# An antibody Fv against ribosomal protein bS20

The starting design was an antibody Fv that sat across a mostly helical surface of bS20, a protein of the bacterial small ribosomal subunit. Every structure and outcome here came from computation, not laboratory measurement.

Target: MAQHKQALKRHRQSLKRNARNQHYTSMLRTYVKRARAAIAENPATAGEVIRKATSIIDRVSAKGVIPARTASRKIGRLMKAHAKALAGS

Starting design: VH: EVQLVESGGGLVQPGGSLRLSCAASGFTFSSNVMHWVRQAPGKGLEWVGALLRGGETTYNSNLKSRFTISRDTSKNTVYLQMNSLRAEDTAVYYCARGNVKLGGFTLAYWGQGTLVTVSS VL: DIQMTQSPSSLSASVGDRVTITCRASESVGIFRSWYQQKPGKAPKLLIYNTDKLHSGVPSRFSGSGSGTDFTLTISSLQPEDFATYYCKQFAYGLSTFGQGTKVEIK

Structure prediction before any mutation:
Amino acid sequence: MAQHKQALKRHRQSLKRNARNQHYTSMLRTYVKRARAAIAENPATAGEVIRKATSIIDRVSAKGVIPARTASRKIGRLMKAHAKALAGS
Amino acid sequence: EVQLVESGGGLVQPGGSLRLSCAASGFTFSSNVMHWVRQAPGKGLEWVGALLRGGETTYNSNLKSRFTISRDTSKNTVYLQMNSLRAEDTAVYYCARGNVKLGGFTLAYWGQGTLVTVSS
Amino acid sequence: DIQMTQSPSSLSASVGDRVTITCRASESVGIFRSWYQQKPGKAPKLLIYNTDKLHSGVPSRFSGSGSGTDFTLTISSLQPEDFATYYCKQFAYGLSTFGQGTKVEIK
């Protein structure tokens, strides 16, 4: 009786948390995609788009949506791709 | 042997203009990222900007409006055009080569510098 | 633009001392961090690139480390030729910034 109502409340809270996490991961993917497209178009002018993407990755990590190590890896790969494009490999 | 020789420094009045040259030898100029770095007397290093392999440029945001980097590939020379000069632009100006394998922004080779003095 | 803050601004040390110089970036900069040595009247020399890689010809007493916004240069046993000014530099977003420098003087 009381245990059943508590289980339903916990289930509703889990659904809300999952939807919030999906929202943030979708936003993160969008900004990373924009940053990679900017690198491909003109790496010399892509800096501000990349900076926005790295800021979003850090913010999403600070909300607990992704682990800090995952955020660092995503940022590092994006910065490495930019540096490679600027050097003209 | 890689060599970078800066020239064109001297005395200039505030509001004036000056063009510095960096003559490069011992390497394929167009395969490298070239940089300008300056140092005011008794002060630290300040990155001015870079010329990328494709001819695009990036600049220190505080200098972008007054300074322009260009090149003459036939002379293996990079230029720094400085306009609307101020006393705070007084510095030794270094040319440096970025190592492509190290991301193009690691400055392994430096010239000896040329002094620019902005004074009335 | 990314600010680079070095600590300390200067230090006095004796031959044989362990010296640590710290650099903090105002935001995360990735792996493209380097350290330079400069003696009076001379152009800077590259010591460390990509955070912890020793440049060719640099003595093994020099080492680098760091992650995120903080990175360090360590001289394990200071030698007479190591009295100089040291600069950190970062590269991110198509731009570079030097730290303000750390002068290492003889005690």
């Amino acid at each position: 009786m009381a245990q059943h109502k508590q289980a339903l409340k916990r289930h509703r809270q889990s659904l809300k948390r999952n939807a919030r996490n999906q929202h943030y991961t979708s936003m993160l993917r969008t900004y990373v995609k924009r940053a990679r497209a900017a690198i491909a178009e003109n790496p010399a002018t892509a800096g501000e788009v990349i900076r926005k993407a790295t800021s979003i990755i850090d913010r999403v990590s600070a909300k607990g949506v992704i682990p800090a190590r995952t955020a660092s890896r995503k940022i590092g790969r994006l910065m490495k791709a930019h540096a490679k494009a600027l050097a003209g490999s | 042997e890689v060599q970078l020789v800066e020239s064109g420094g001297g005395l200039v009045q505030p509001g004036g203009s000056l063009r510095l040259s960096c003559a490069a030898s011992g390497f394929t100029f167009s395969s490298n990222v070239m940089h300008w770095v300056r140092q005011a007397p008794g002060k630290g290093l300040e990155w001015v900007g870079a010329l990328l392999r494709g001819g695009e440029t990036t600049y220190n945001s505080n200098l972008k409006s007054r300074f322009t980097i260009s090149r003459d590939t036939s002379k293996n020379t990079v230029y720094l055009q400085m306009n609307s000069l101020r006393a705070e632009d007084t510095a030794v100006y270094y040319c440096a080569r970025g190592n492509v394998k190290l991301g193009g922004f690691t400055l392994a080779y430096w010239g000896q510098g040329t002094l620019v003095t902005v004074s009335s | 633009d990314i600010q680079m803050t070095q600590s300390p601004s200067s230090l006095s040390a004796s031959v044989g001392d362990r010296v640590t110089i710290t650099c903090r970036a105002s935001e995360s900069v990735g792996i493209f961090r380097s350290w330079y040595q400069q003696k009076p009247g001379k152009a800077p020399k590259l010591l460390i690139y990509n955070t912890d890689k020793l440049h060719s010809g640099v003595p093994s007493r020099f080492s680098g480390s760091g992650s995120g916004t903080d990175f360090t240069l360590t001289i394990s046993s200071l030698q007479p030729e190591d009295f100089a000014t040291y600069y950190c530099k970062q590269f991110a977003y198509g731009l570079s910034t030097f730290g303000q420098g750390t002068k290492v003087e003889i005690k």

H: and L: mark the binder's heavy and light chains, and unprefixed residues belong to the target. Numbering is sequential along each chain.

In CDR-H2, H:Leu52 rested against Ala44 and Leu86, H:Glu56 met Ala44, and H:Arg53 hydrogen-bonded to the backbone of Ala87 and Gly88. In CDR-L1, L:Glu27 formed a salt bridge with Arg51, while L:Phe32 lay against Lys80 and Ala83. From CDR-L3, L:Phe91 covered Ala83 and Leu86, and L:Tyr93 nestled among Gly47, Ile50, Arg51, Thr54 and Met79, hydrogen-bonding to Thr54.

Each mutant was compared with the template, meaning the best design up to that point.

## The heavy-chain margin

H:Val33→Ser, in CDR-H1, lowered predicted affinity sharply. Neither side chain held a steady contact with the target, but the Fv shifted and H:Leu52 lost Ala44. The branched, nonpolar valine may have supported the neighbouring loops in a way that the smaller, polar serine could not.

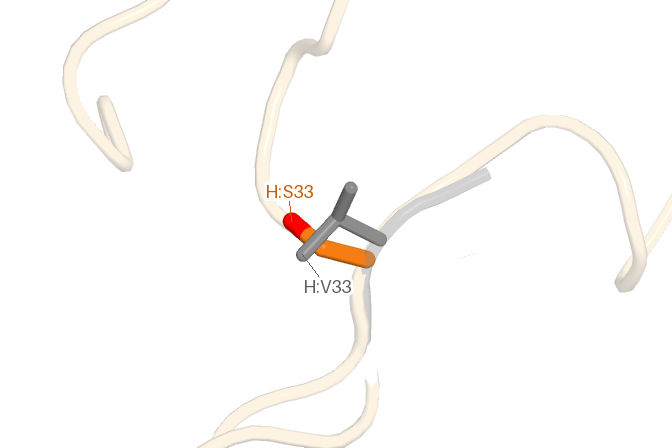
The H:Val33→Ser site, with the old side chain gray and the new one orange; target residues, blue in close-ups, are too distant to appear here. Each close-up shows one of several predicted models, with close polar atoms joined by dashes; only those that persist from model to model count as bonds in the text.

The CDR-H2 mutant H:Thr58→Asn was expected to be a weaker binder. Threonine had grazed Ala44, and asparagine grazed both Ala44 and Leu86. These faint contacts did not explain the decline.

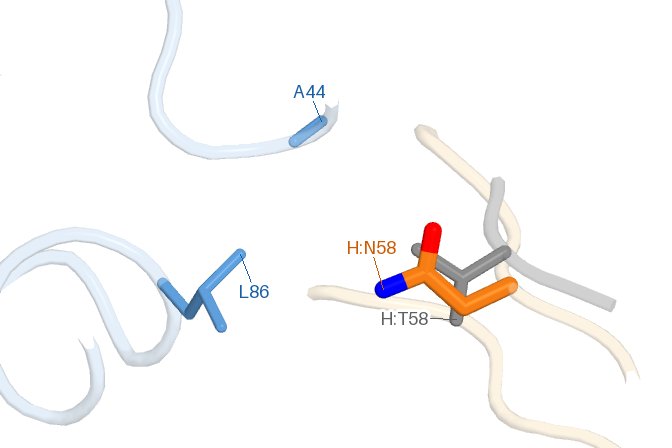
H:Thr58→Asn beside target Ala44 and Leu86.

## The light chain on the helices

With L:Gly30→Tyr in CDR-L1, predicted affinity was higher, and this mutant became the template. Glycine had only brushed Met79, whereas tyrosine lay against Ile75 and Met79 and hydrogen-bonded to Asp58. The ring probably helped by covering nonpolar surface while presenting its hydroxyl to the carboxylate. Elsewhere, H:Val33 gained contact with Ala87, and L:Tyr93 lost its packing against Thr54 but kept the hydrogen bond.

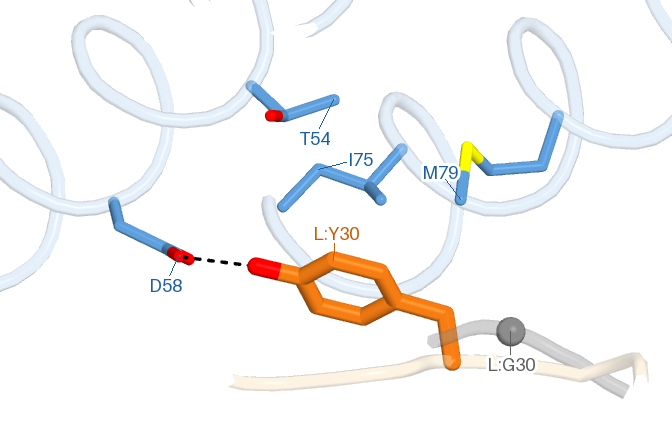
L:Gly30→Tyr with target Thr54, Asp58, Ile75 and Met79.

L:Phe91→Arg + L:Tyr93→Ala, both in CDR-L3, gave a mutant expected to be a far weaker binder. The two rings had covered a patch spanning Ile50, Met79, Ala83 and Leu86, and without them the Fv could not be placed reliably. Arginine plausibly brought an unwelcome charge to nonpolar surface, and alanine removed both a ring and a hydroxyl, but their separate costs were unknown.

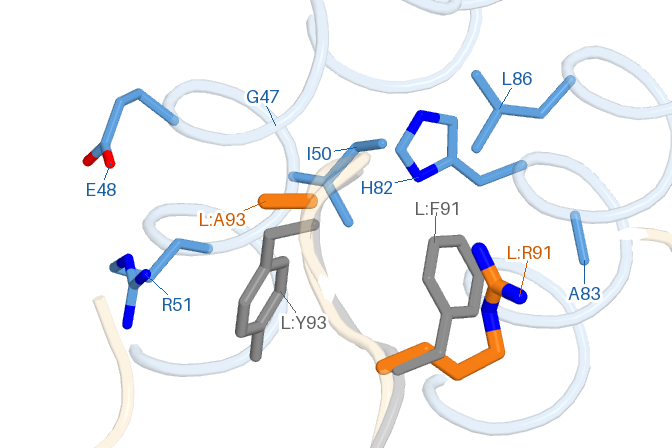
L:Phe91→Arg + L:Tyr93→Ala laid onto the earlier design's pose, near target residues including Ile50, Arg51, Ala83 and Leu86.

## CDR-H2 and the light-chain salt bridge

H:Leu52→Trp raised predicted affinity and was carried forward. Leucine had touched Ala44 and Leu86, while tryptophan engaged only Leu86. Next door, H:Arg53 gained a main-chain hydrogen bond to the Leu86 backbone. H:Phe105 moved from Leu86 to Ala83, and L:Phe91 lost its hold on both. The broad indole may have seated CDR-H2 more favorably against the end of the helix.

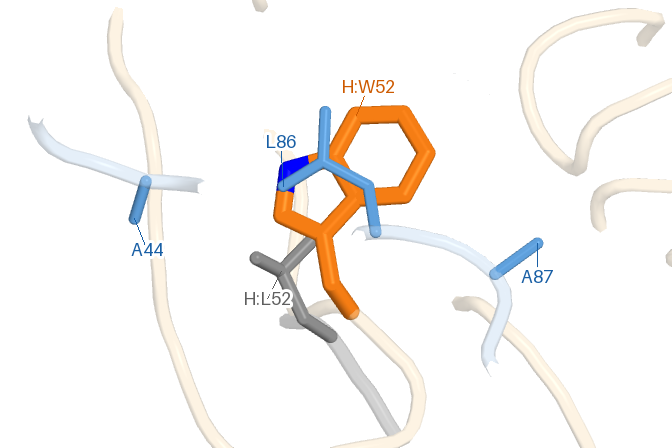
H:Leu52→Trp with target Ala44, Leu86 and Ala87.

Predicted affinity was essentially unchanged by H:Glu56→Tyr, so the template kept glutamate. The ring extended the existing Ala44 contact to Asn42 and Pro43, where a target loop enters a helix. Covering more of this edge apparently brought little net benefit.

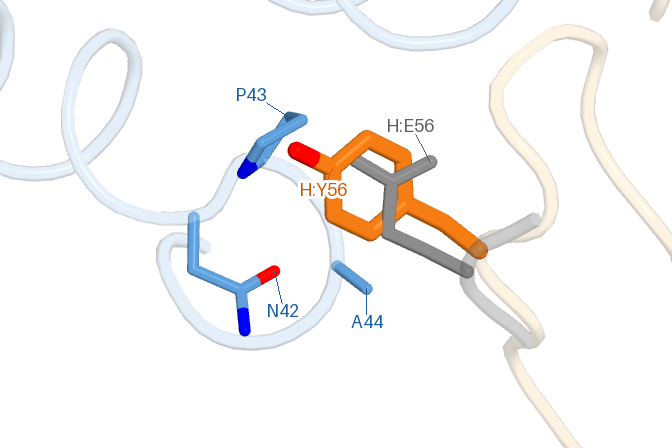
H:Glu56→Tyr beside target Asn42, Pro43 and Ala44.

The double mutant H:Arg53→Gln + L:Glu27→Asp was expected to bind more weakly. Glutamine retained Ala87 but lost Gly88 and the backbone hydrogen bond with Leu86, and H:Val33 also parted from Ala87. Aspartate kept the negative charge but made no salt bridge with Arg51, probably because it is one methylene shorter. Either substitution, or both, could have been responsible.

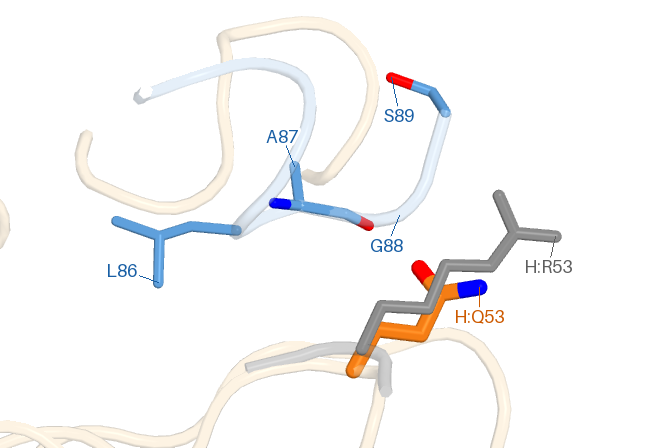
H:Arg53→Gln with target Leu86, Ala87, Gly88 and Ser89.

## CDR-H3 and the neighbouring light-chain loops

For H:Leu102→Asp in CDR-H3, predicted affinity was lower. Neither residue engaged the target consistently, so the new charge presumably acted indirectly. The backbone bond between H:Arg53 and Leu86 disappeared, as did the contacts of H:Val33 with Ala87 and L:Phe32 with Met79. New contacts of H:Phe105 with Ala87, L:Ile31 with Met79 and L:Phe91 with Leu86 apparently did not compensate.

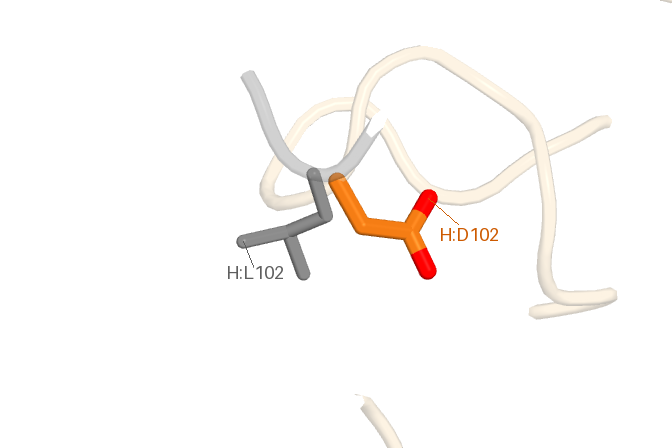
H:Leu102→Asp, with no target residue near enough to be drawn.

H:Phe105→Ile + L:Phe32→Tyr, in CDR-H3 and CDR-L1, was expected to be a stronger binder and became the template. Isoleucine reached Ala87 as well as Ala83, while tyrosine kept Ala83 and gave up Met79 and Lys80. Around them, H:Gly104 formed a backbone-to-backbone hydrogen bond with Ala87. H:Trp52 gained Ala87 as H:Val33 lost it, and H:Arg53 settled against Leu86. The smaller isoleucine may have let CDR-H3 approach the helix end, although neither substitution was tested alone.

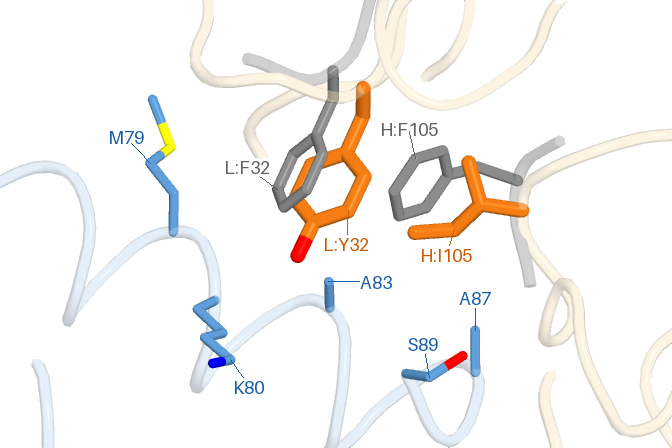
H:Phe105→Ile + L:Phe32→Tyr with target Met79, Lys80, Ala83, Ala87 and Ser89.

L:Ala92→Ile, in CDR-L3, left predicted affinity about level and was not retained. The larger side chain turned a glancing contact with Met79 into a firm one, but L:Tyr30 lost Lys80 and L:Phe91 lost Ala83. The gain and losses may have cancelled.

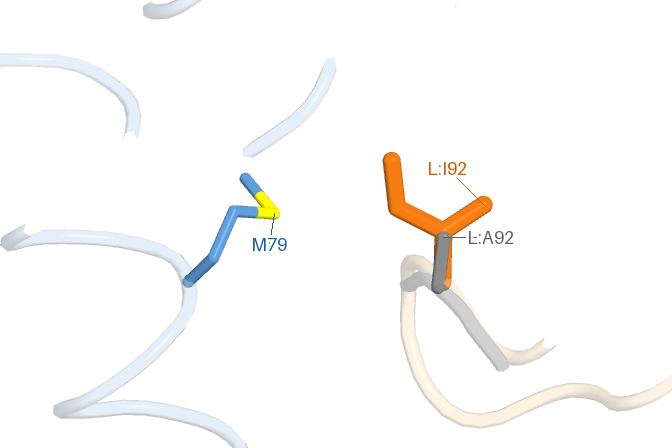
L:Ala92→Ile beside target Met79.

The CDR-H3 mutant H:Val100→Tyr was expected to bind about as well as the template, which kept valine. Neither side chain made a lasting target contact, suggesting that this position had room for a ring but little use for one.

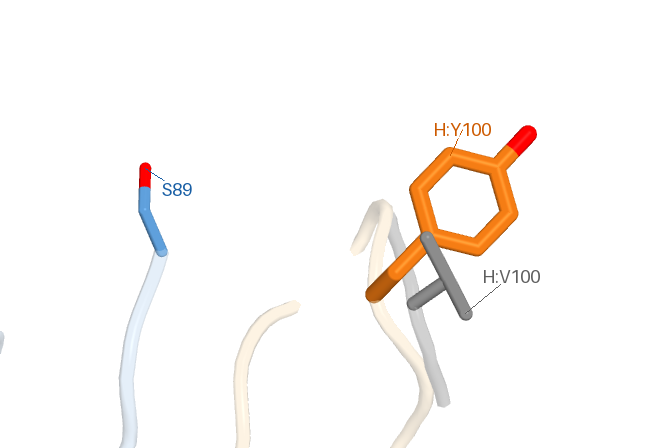
H:Val100→Tyr with target Ser89.

## Around Leu86 and Ala44

Predicted affinity was much lower after H:Trp52→Phe in CDR-H2. Phenylalanine still touched Leu86 but no longer reached Ala87. H:Arg53 lost both its packing and its backbone bond with Leu86, and H:Glu56 lost Pro43. Since leucine and phenylalanine each fell short of tryptophan, the indole's size and shape probably mattered more than hydrophobic or aromatic character alone.

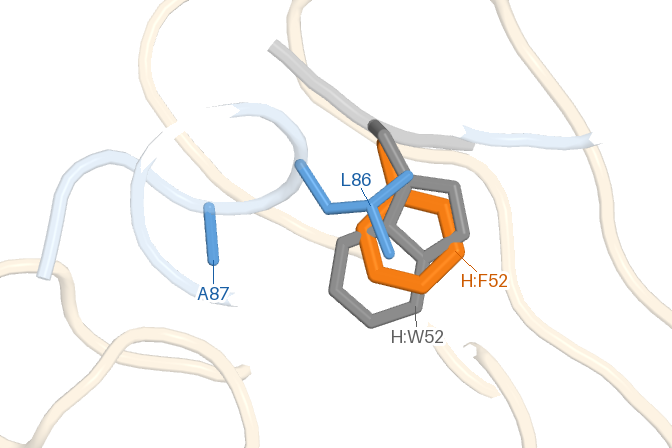
H:Trp52→Phe against target Leu86 and Ala87.

A far weaker binder was expected from H:Asn32→Tyr + L:Phe91→Leu. The CDR-H1 position had no stable target contact before or after. In CDR-L3, phenylalanine had covered Ala83 and Leu86, whereas leucine merely skimmed Ala83. H:Arg53 again came away from Leu86, and H:Glu56 from Pro43. Loss of the light-chain ring was a plausible cause, but an indirect effect of the bulky heavy-chain tyrosine could not be excluded.

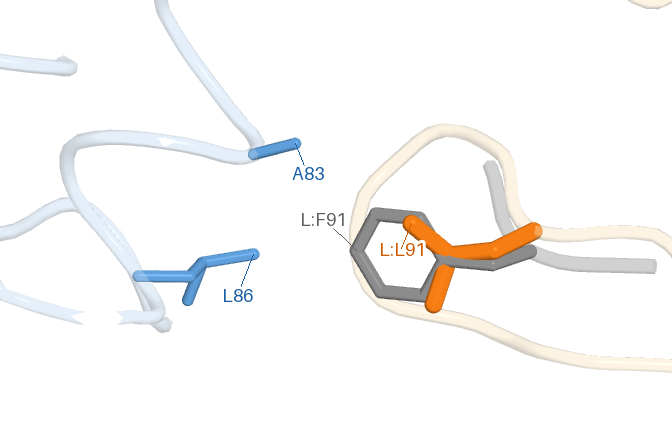
L:Phe91→Leu with target Ala83 and Leu86.

H:Thr58→Asn, repeated on the current template, made little difference to predicted affinity and was not adopted. Both residues rested against Ala44, and the asparagine also hydrogen-bonded to its backbone. H:Val33 regained Ala87, while L:Phe91 lost Ala83. The same substitution had been unfavorable in the starting design, so its effect seemed to depend on the surrounding interface.

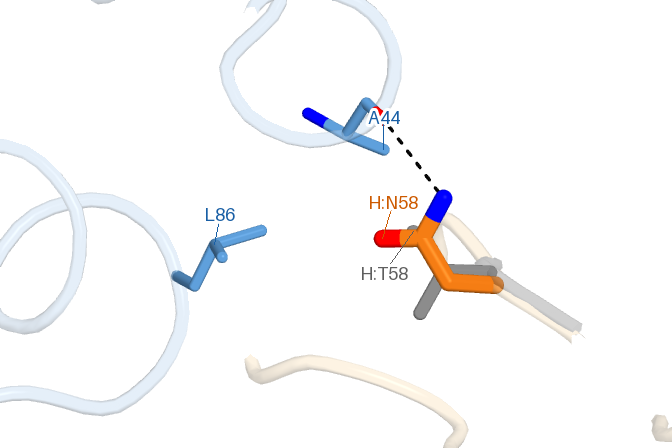
H:Thr58→Asn near target Ala44 and Leu86.

With H:Arg53→Lys in CDR-H2, predicted affinity stayed much the same, and arginine remained. Lysine preserved the backbone bond with Leu86 and the contacts with Leu86 and Gly88. It lost Ala87 but hydrogen-bonded to the Lys84 backbone. Either long, positive side chain seemed to suit this site, perhaps because the C-terminal end of a helix exposes carbonyl oxygens.

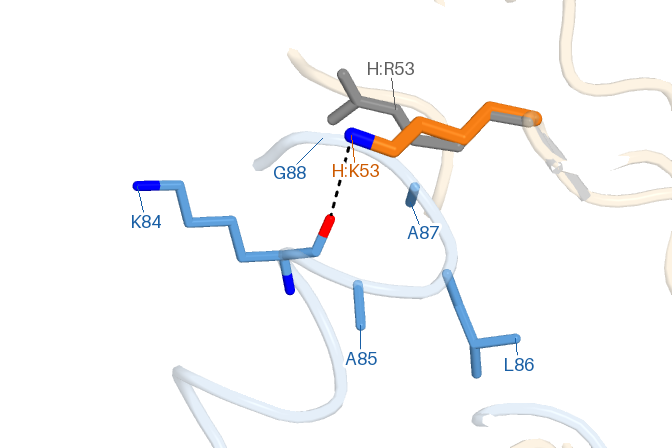
H:Arg53→Lys with target Lys84, Ala85, Leu86, Ala87 and Gly88.

## The whole interface

The best design carried H:Leu52→Trp + H:Phe105→Ile + L:Gly30→Tyr + L:Phe32→Tyr. Its interface was modelled with confidence, and its predicted affinity was far higher than that of the starting design.

Final design: VH: EVQLVESGGGLVQPGGSLRLSCAASGFTFSSNVMHWVRQAPGKGLEWVGALWRGGETTYNSNLKSRFTISRDTSKNTVYLQMNSLRAEDTAVYYCARGNVKLGGITLAYWGQGTLVTVSS VL: DIQMTQSPSSLSASVGDRVTITCRASESVYIYRSWYQQKPGKAPKLLIYNTDKLHSGVPSRFSGSGSGTDFTLTISSLQPEDFATYYCKQFAYGLSTFGQGTKVEIK

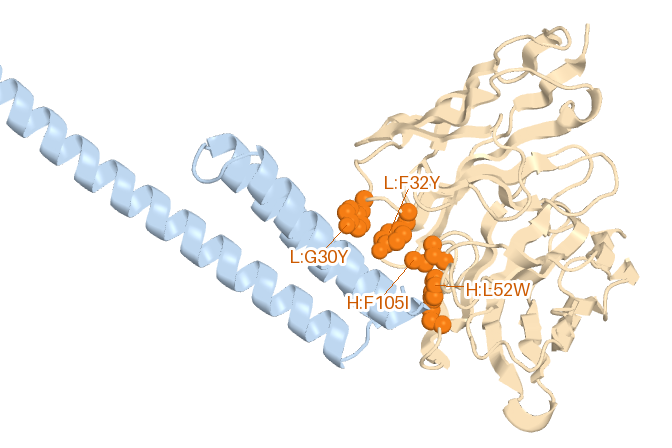
The final complex, with the target pale blue, the binder pale orange and the side chains that differ from the start as orange spheres.

The predictions favored a binder that enclosed the helix end at Ala83, Leu86 and Ala87 with nonpolar side chains and hydrogen-bonded to its backbone. That meant tryptophan at H:52, arginine or lysine at H:53, and main-chain bonds from H:53 and H:Gly104. H:Ile105 and L:Tyr32 were favored as a pair.

Along the helices, the favored design relied on light-chain rings: L:Phe91 over Ala83 and Leu86, and L:Tyr93 between Ile50 and Met79, bonded to Thr54. L:Tyr30 ended up against Gly76, Met79 and Lys80, without its earlier Asp58 bond. Glutamate at L:27 had the reach to pair with Arg51.

The predictions argued against a smaller side chain at H:52, and against serine at H:33 or aspartate at H:102, even though those two sites lacked steady target contacts when tested. Paired substitutions that removed CDR-L3 rings, or changed H:Arg53 to glutamine while shortening L:Glu27, were also disfavored. Extra bulk at H:56, H:100 or L:92 was tolerated but brought no predicted gain.